# Nanobody changes around a fimbrial tryptophan

A tryptophan on a strand of the target, a fimbrial protein from Gammaproteobacteria, marks the centre of this site. The binder is a nanobody (VHH). All structures and binding effects here are predicted by computation, not measured in a laboratory.

Target sequence: SLTSPVGFSIRLTECSTAVSDQVKVAFYGVTDGKDPQVFKAGEGVNAASGIGLALFNELGQIIEPNTHSGFLSRLHEGDNTLRFHARYRATSREVTGGNANAFTWFALTYQ

Starting nanobody: AVQLQASGGGFVQPGGSLRLSCAASGFTVSSYAMGWFRQAPGKEREFVSSIRRNSDITNYADSVKGRFTISRDNSKNTVYLQMNSLRAEDTATYYCAKNSYRHGSSYEIYWGQGTQVTVSS

Folding the sequences together gives this model.
Amino acid sequence: SLTSPVGFSIRLTECSTAVSDQVKVAFYGVTDGKDPQVFKAGEGVNAASGIGLALFNELGQIIEPNTHSGFLSRLHEGDNTLRFHARYRATSREVTGGNANAFTWFALTYQ
Amino acid sequence: AVQLQASGGGFVQPGGSLRLSCAASGFTVSSYAMGWFRQAPGKEREFVSSIRRNSDITNYADSVKGRFTISRDNSKNTVYLQMNSLRAEDTATYYCAKNSYRHGSSYEIYWGQGTQVTVSS
């Protein structure tokens, strides 16, 4: 790993468990060419090489990019917060400097 | 209201080409990241390609890289997916996508209507 984890969250407001008490979260994007568990980091002219962005759930389990199932979280009435963290990870023996911007997409499926 | 109208799907033989269009209304396509996803029968939707807002930076899933090209025409408020060298495994419903809310490094997807692409001999 190249950096300390950085937390982020997705806030769901006004949830009703009578309608749905679970949500599936899936993250999508281009993966690193050498490590399918991480998203590609660095885009454009001055992109870094040999690093990727790994995403983790609040239990510290890695979230596989582009997985068909995603993962499930239970909801309670009212507001819910889904917590994650991101960490850059070396994916090659040689890492070159540059921007390490990474962009992912996510989808929520209420069950 | 935000609307995404995907079109241009159809039946094509392996090795053929199709160009998908995504006409947008209710927002300006250059102000948002836009993308294409696809869903084969019985499978979850998967990422295909994206283009970042206000730039020519594009991304592709490994399975389509070198064969598909995403582009944007701001004068027509439309995003395109040029699909070349099509294979049977490209058979799917293709969905145009717009980013919405940002959470950390991630953007929530707003889905449009899909268009069917069938690659078969």

Numbering is sequential along each chain and follows no antibody scheme. At the start, binder residues A33, F37, S50, N99 and I109 surround that tryptophan, target W105. The binder's CDR3 loop pairs with the same strand through backbone hydrogen bonds to target T104 and F106. Each mutant is made from the best design so far and compared with it.

## S106R

Problem: What happens when CDR3 trades a small serine for a long, positive arginine?

Solution: Computed binding goes down sharply with S106R. Binder S106 rests against target F27, T104 and F106 and hydrogen-bonds to T104. The mutant cannot be placed reliably, but arginine is probably too large for this space.

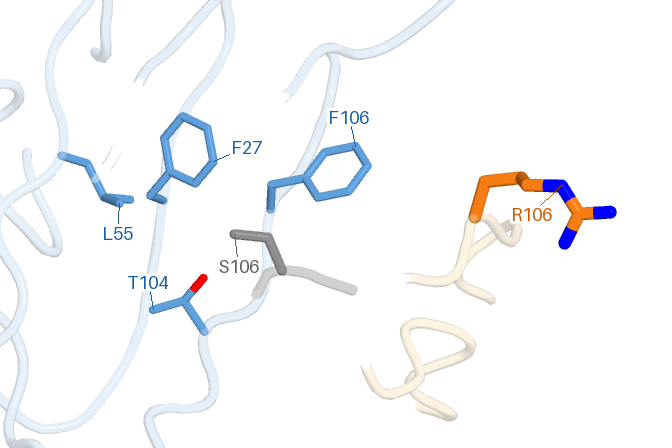
S106R is overlaid on the earlier pose near target F27, L55, T104 and F106, with the old side chain gray, the new one orange and target residues blue. Each close-up shows one of several predicted models, with close polar atoms joined by dashes; the description keeps to bonds found in a majority of the models.

## N99V

Problem: How does a nonpolar valine fare in place of this CDR3 asparagine?

Solution: N99V is predicted to destabilize the complex greatly. Binder N99 lies against target W105, and the mutant has no trustworthy pose. The position may need asparagine's shape or polar amide, both of which valine lacks.

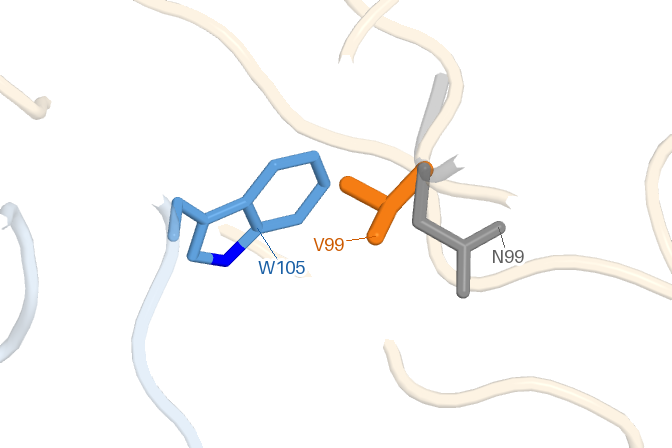
N99V is laid onto the earlier pose beside target W105.

## H103K

Problem: What follows when a CDR3 histidine becomes lysine?

Solution: With H103K, computed binding goes down. Binder H103 hydrogen-bonds to the backbone of target S9 and touches target I10 and F106. Lysine's placement is uncertain, though a flexible chain may substitute poorly for a flat ring.

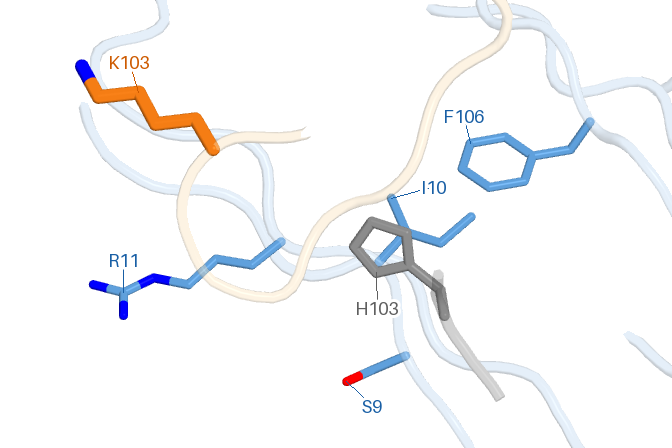
H103K appears on the earlier pose with target S9, I10, R11 and F106.

## I57H

Problem: How does histidine compare with isoleucine in CDR2?

Solution: I57H is predicted to destabilize the complex. Binder I57 leans on target E43, which histidine only grazes. That looser fit may explain the loss, even though binder Y107 gains contact with target W105.

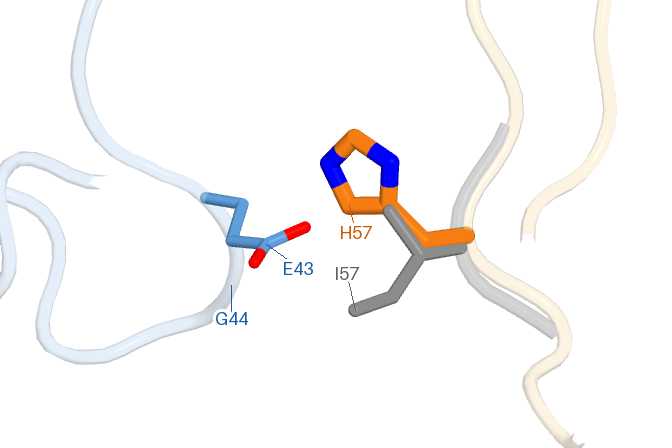
I57H is shown with target E43 and G44.

## G35K

Problem: What does a lysine do in place of this CDR1 glycine?

Solution: G35K sends computed binding far down. Binder G35 just brushes target W105. No dependable pose emerges for the mutant, but there is probably little room for a side chain here, especially a charged one.

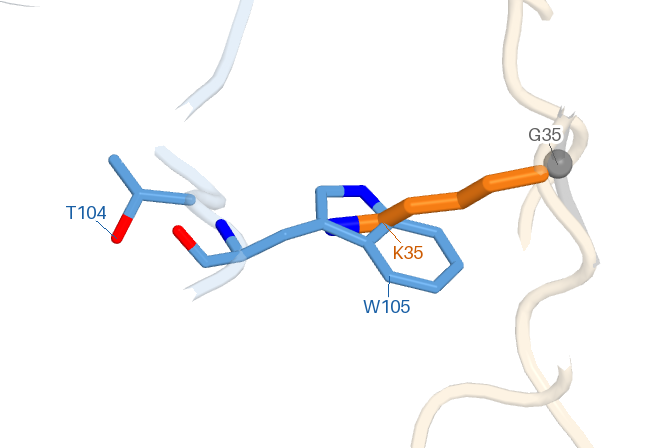
G35K is overlaid on the earlier pose near target T104 and W105.

## S105D and E108D

Problem: What is the effect of placing two aspartates in CDR3?

Solution: S105D with E108D is predicted to destabilize the complex strongly. Binder S105 hydrogen-bonds through its backbone to target T104, while binder E108 lies against target F106. The new contacts are uncertain, and the added charge cannot be separated from the shortened side chain as a cause.

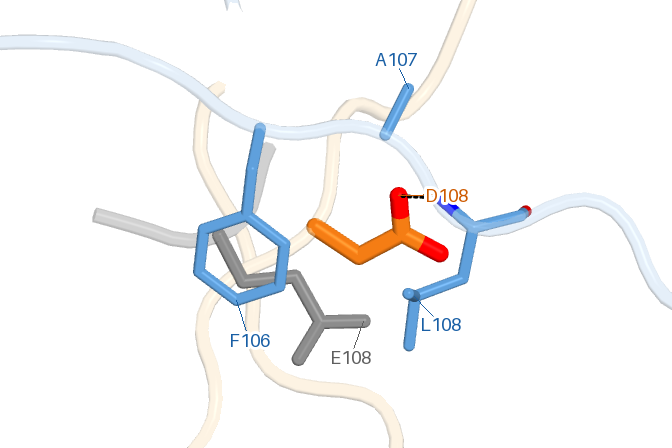
E108D is shown with target F106, A107 and L108.

## H103W and S106N

Problem: How does CDR3 respond to two larger side chains?

Solution: Computed binding goes down steeply for H103W with S106N. Binder H103 and S106 both touch target F106 beforehand, and the mutant's pose is unresolved. Crowding is plausible, as with S106R, but either change could be responsible.

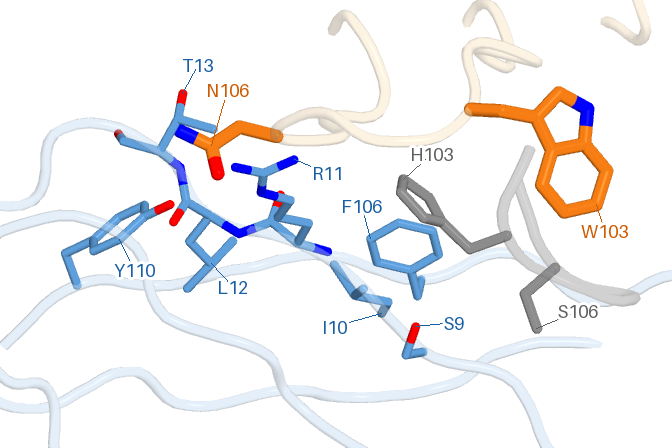
S106N and H103W are laid onto the earlier pose with target S9, I10, R11, L12, T13, F106 and Y110.

## Y107G

Problem: What happens when a CDR3 tyrosine loses its whole side chain?

Solution: Computed binding goes up, and Y107G is carried forward. Glycine gives up tyrosine's contact with target F103 but keeps the backbone hydrogen bonds to target T104 and F106. Binder N99 now reaches target F103 and bonds to the backbone of target T104, while binder E44 bonds to the backbone of target H68. Removing the ring seems to let a neighbour settle against the strand.

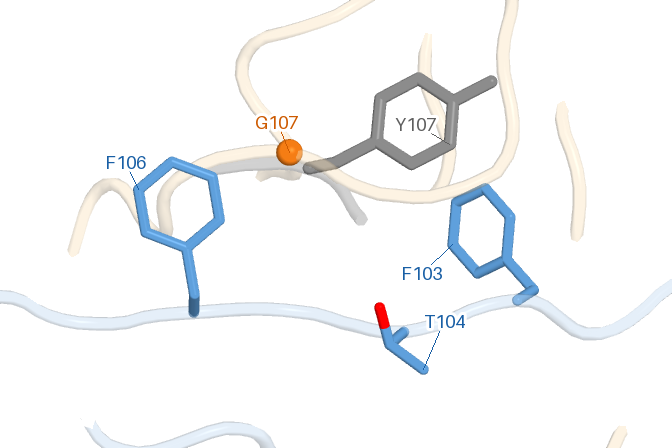
Y107G is shown with target F103, T104 and F106.

## G107L

Problem: How does leucine compare with glycine at the same position?

Solution: G107L is predicted to destabilize the complex. Leucine keeps the backbone pairing and touches target W105, and binder A33 and H103 gain contacts. However, binder A33 and N99 lose target F103, and N99 loses its bond to target T104. These losses apparently outweigh the gains.

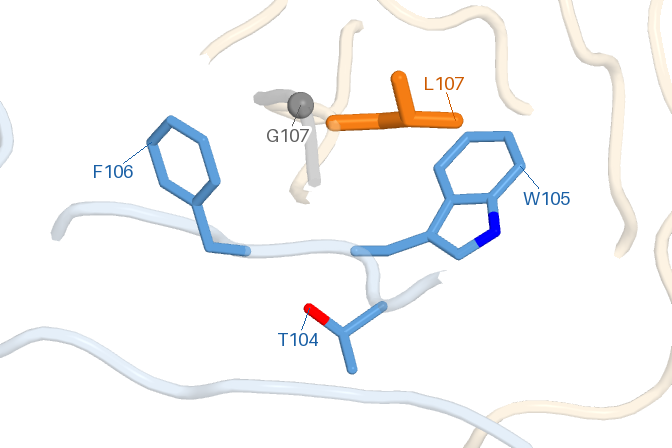
G107L appears beside target T104, W105 and F106.

## N99W

Problem: What does a large aromatic ring do at binder position 99?

Solution: N99W takes computed binding down sharply. In the best design so far, binder N99 touches target F103 and W105 and bonds to the backbone of target T104. The mutant's pose is unreliable, but tryptophan probably cannot fit where the compact amide does.

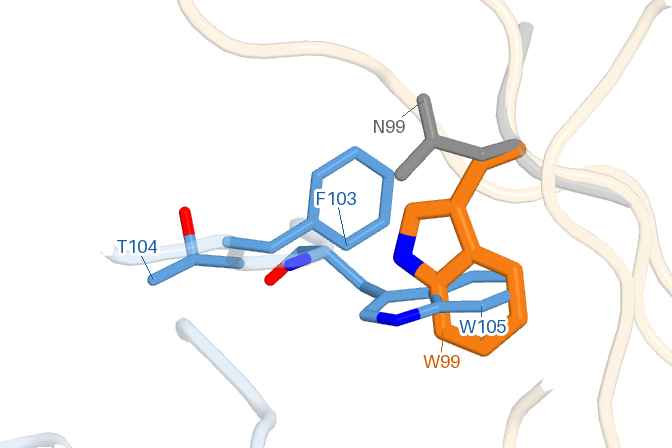
N99W is overlaid on the earlier pose with target F103, T104 and W105.

## S50D

Problem: What follows when a CDR2 serine becomes a negative aspartate?

Solution: S50D is predicted to stabilize the complex and joins Y107G in the best design so far. Serine simply rests against target W105, whereas aspartate also hydrogen-bonds to it. Tryptophan's ring carries an NH donor, and a carboxylate is a good acceptor, which likely explains the gain.

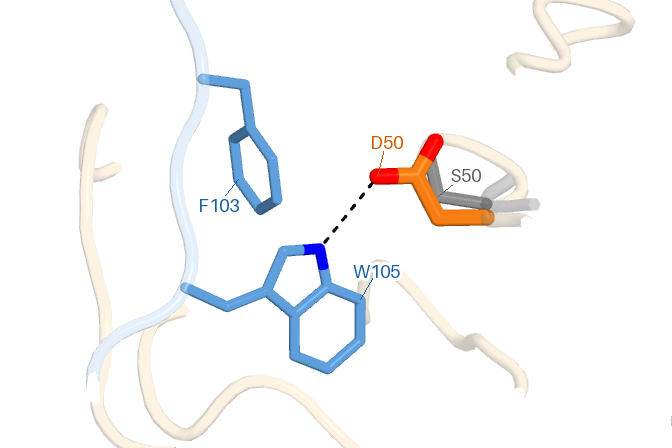
S50D is shown with target F103 and W105.

## D50S and I57D

Problem: What if the CDR2 aspartate moves from position 50 to 57?

Solution: For D50S with I57D, computed binding goes down. Serine loses the hydrogen bond to target W105 and hardly reaches it, while binder D57 puts negative charge near target E43. The first change undoes a known predicted gain, and the second may add repulsion.

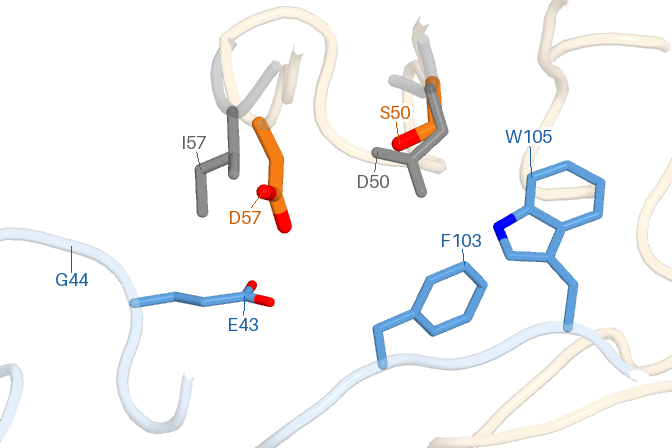
D50S and I57D appear with target E43, G44, F103 and W105.

## G107P and E108A

Problem: How do proline and alanine fare side by side in CDR3?

Solution: G107P with E108A is predicted to destabilize the complex severely. Proline makes no lasting target contact, and binder N99, S105 and S106 all lose hydrogen bonds to target T104. Alanine keeps target F106 but loses target L108. Proline has no backbone NH and could disrupt strand pairing, although its effect is not isolated.

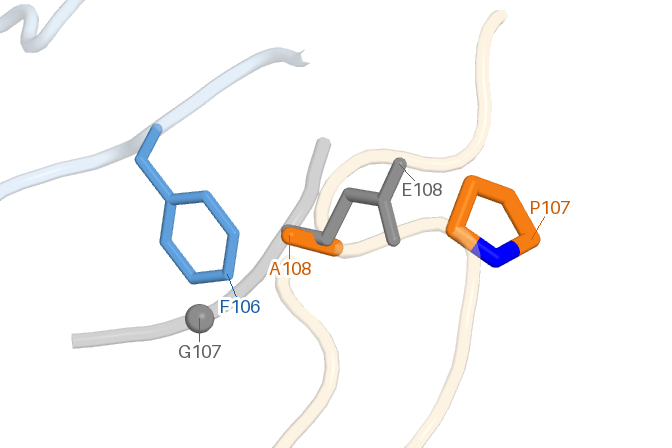
G107P and E108A are shown near target F106, with the old binder laid onto the new pose.

## D50L and R52W

Problem: What happens when two charged CDR2 residues turn hydrophobic?

Solution: Computed binding goes far down for D50L with R52W. Binder D50 hydrogen-bonds to target W105, and binder R52 forms a salt bridge with target E43 while touching target F103. No reliable pose is available, but leucine cannot make that bond, nor tryptophan that bridge. Either loss could matter.

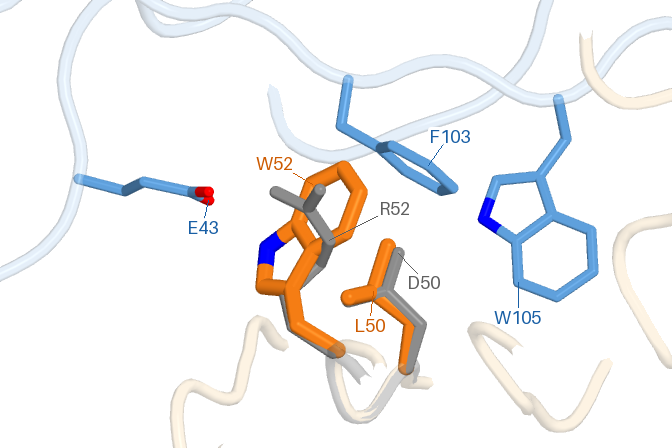
R52W and D50L are overlaid on the earlier pose with target E43, F103 and W105.

## Y101T and S106G

Problem: How does CDR3 respond to two smaller residues?

Solution: Computed binding goes up with Y101T and S106G, and both are kept alongside S50D and Y107G. Binder position 101 has no consistent target contact before or after. Binder G106 loses serine's hydrogen bond to target T104 and only skims target F103 and T104. The contacts do not explain the gain, and neither change can take sole credit.

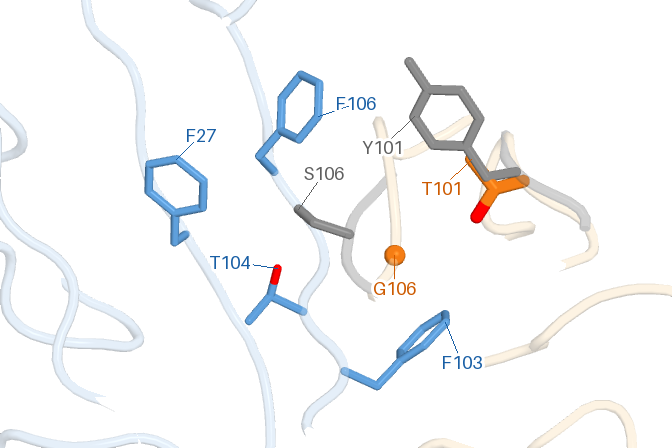
S106G and Y101T are shown with target F27, F103, T104 and F106.

## S105W

Problem: What is the effect of tryptophan at position 105 of the binder's CDR3?

Solution: Computed binding stays about level, and S105W is not kept. The backbone bond to target T104 persists, the new ring meets target F8, and binder A33 gains contact with target W105. Extra contact need not improve predicted binding.

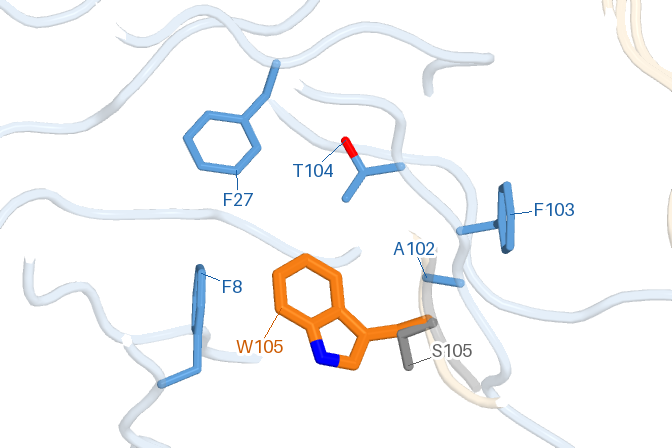
S105W appears with target F8, F27, A102, F103 and T104.

## G107A

Problem: What does a single methyl group do at binder position 107?

Solution: G107A is predicted to destabilize the complex. Alanine preserves the backbone pairing and touches target F103, and binder A33 and F47 pick up target W105. Yet binder N99 loses target F103 and its bond to target T104. Tyrosine and leucine show the same pattern, suggesting that even a small side chain displaces that asparagine.

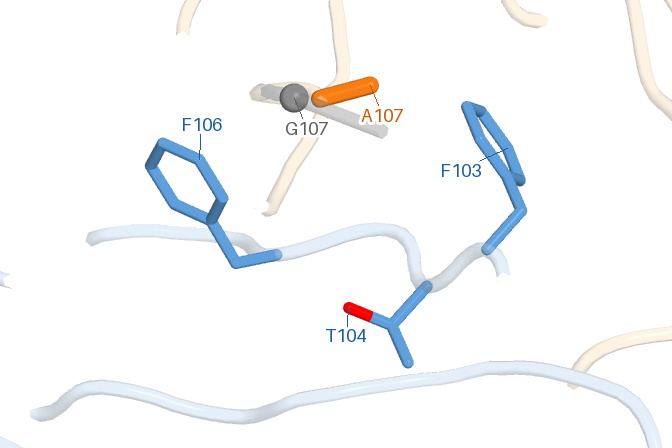
G107A is shown with target F103, T104 and F106.

## G35S and R52S

Problem: What follows when serine enters both CDR1 and CDR2?

Solution: G35S with R52S drives computed binding down steeply. The mutant cannot be positioned with confidence. Losing binder R52 removes the salt-bridge partner of target E43, and serine at binder position 35 may crowd target W105, but their separate effects are unknown.

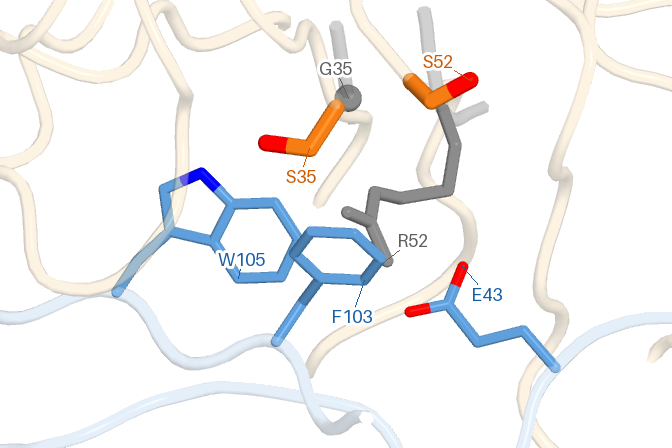
R52S and G35S appear with target E43, F103 and W105.

## D50S and N99Q

Problem: How does serine at binder position 50 combine with a longer amide at 99?

Solution: D50S with N99Q is predicted to destabilize the complex greatly. Serine touches target W105 without hydrogen-bonding to it. Glutamine keeps target F103 but loses target W105 and the bond to target T104. Binder A33 gains contact with target W105 as binder A97 loses it. Both missing hydrogen bonds probably contribute.

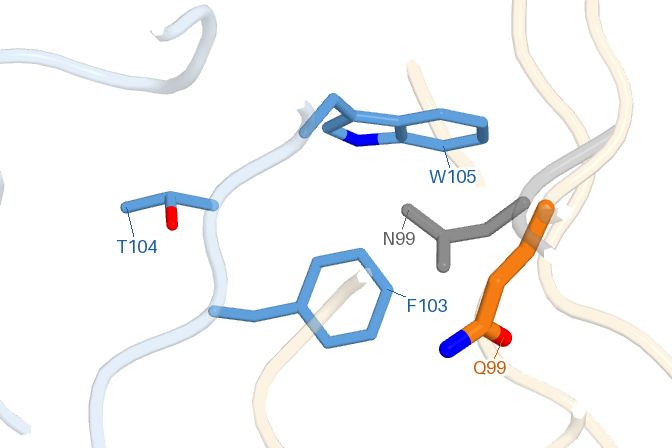
N99Q is shown with target F103, T104 and W105.

## The final design

The best design overall carries S50D, Y101T, S106G and Y107G. Its computed binding is far above that of the start, and its interface is predicted with confidence.

Final nanobody: AVQLQASGGGFVQPGGSLRLSCAASGFTVSSYAMGWFRQAPGKEREFVSDIRRNSDITNYADSVKGRFTISRDNSKNTVYLQMNSLRAEDTATYYCAKNSTRHGSGGEIYWGQGTQVTVSS

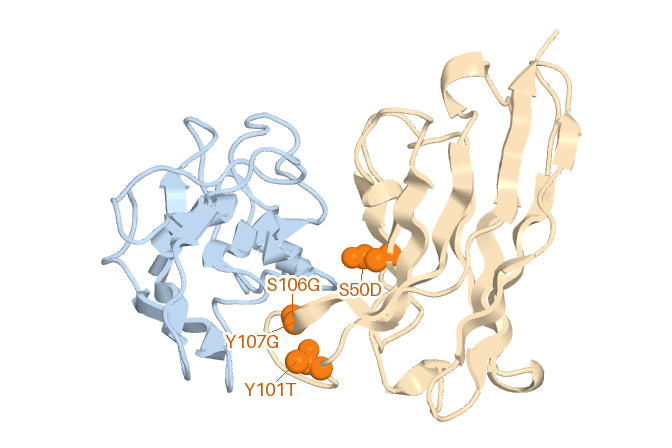
The final complex shows the target in pale blue and the binder in pale orange, with side chains that differ from the start as orange spheres.

## What this target wants from a binder

The predictions favor enclosing target W105 with binder F37, A97, N99 and I109, with aspartate at binder position 50 accepting a hydrogen bond. They also favor backbone pairing from binder positions 105, 107 and 109 to target T104 and F106. Glycine is preferred at binder position 107, apparently because it lets binder N99 reach target F103 and the strand's backbone. Binder T101 and G106 are favored as a pair.

Near target E43, the favored design keeps positive binder R52 for a salt bridge and nonpolar binder I57 for packing. Binder H103 is preferred over lysine. Binder F47 and N59 cover target V30, and binder E44 meets target H68, though these three are never varied.

The predictions disfavor lysine at binder position 35, arginine at 106, and every tested replacement for binder N99 or G107. Paired changes also caution, less directly, against proline in the pairing strand, negative charge beside target E43 and removal of binder R52.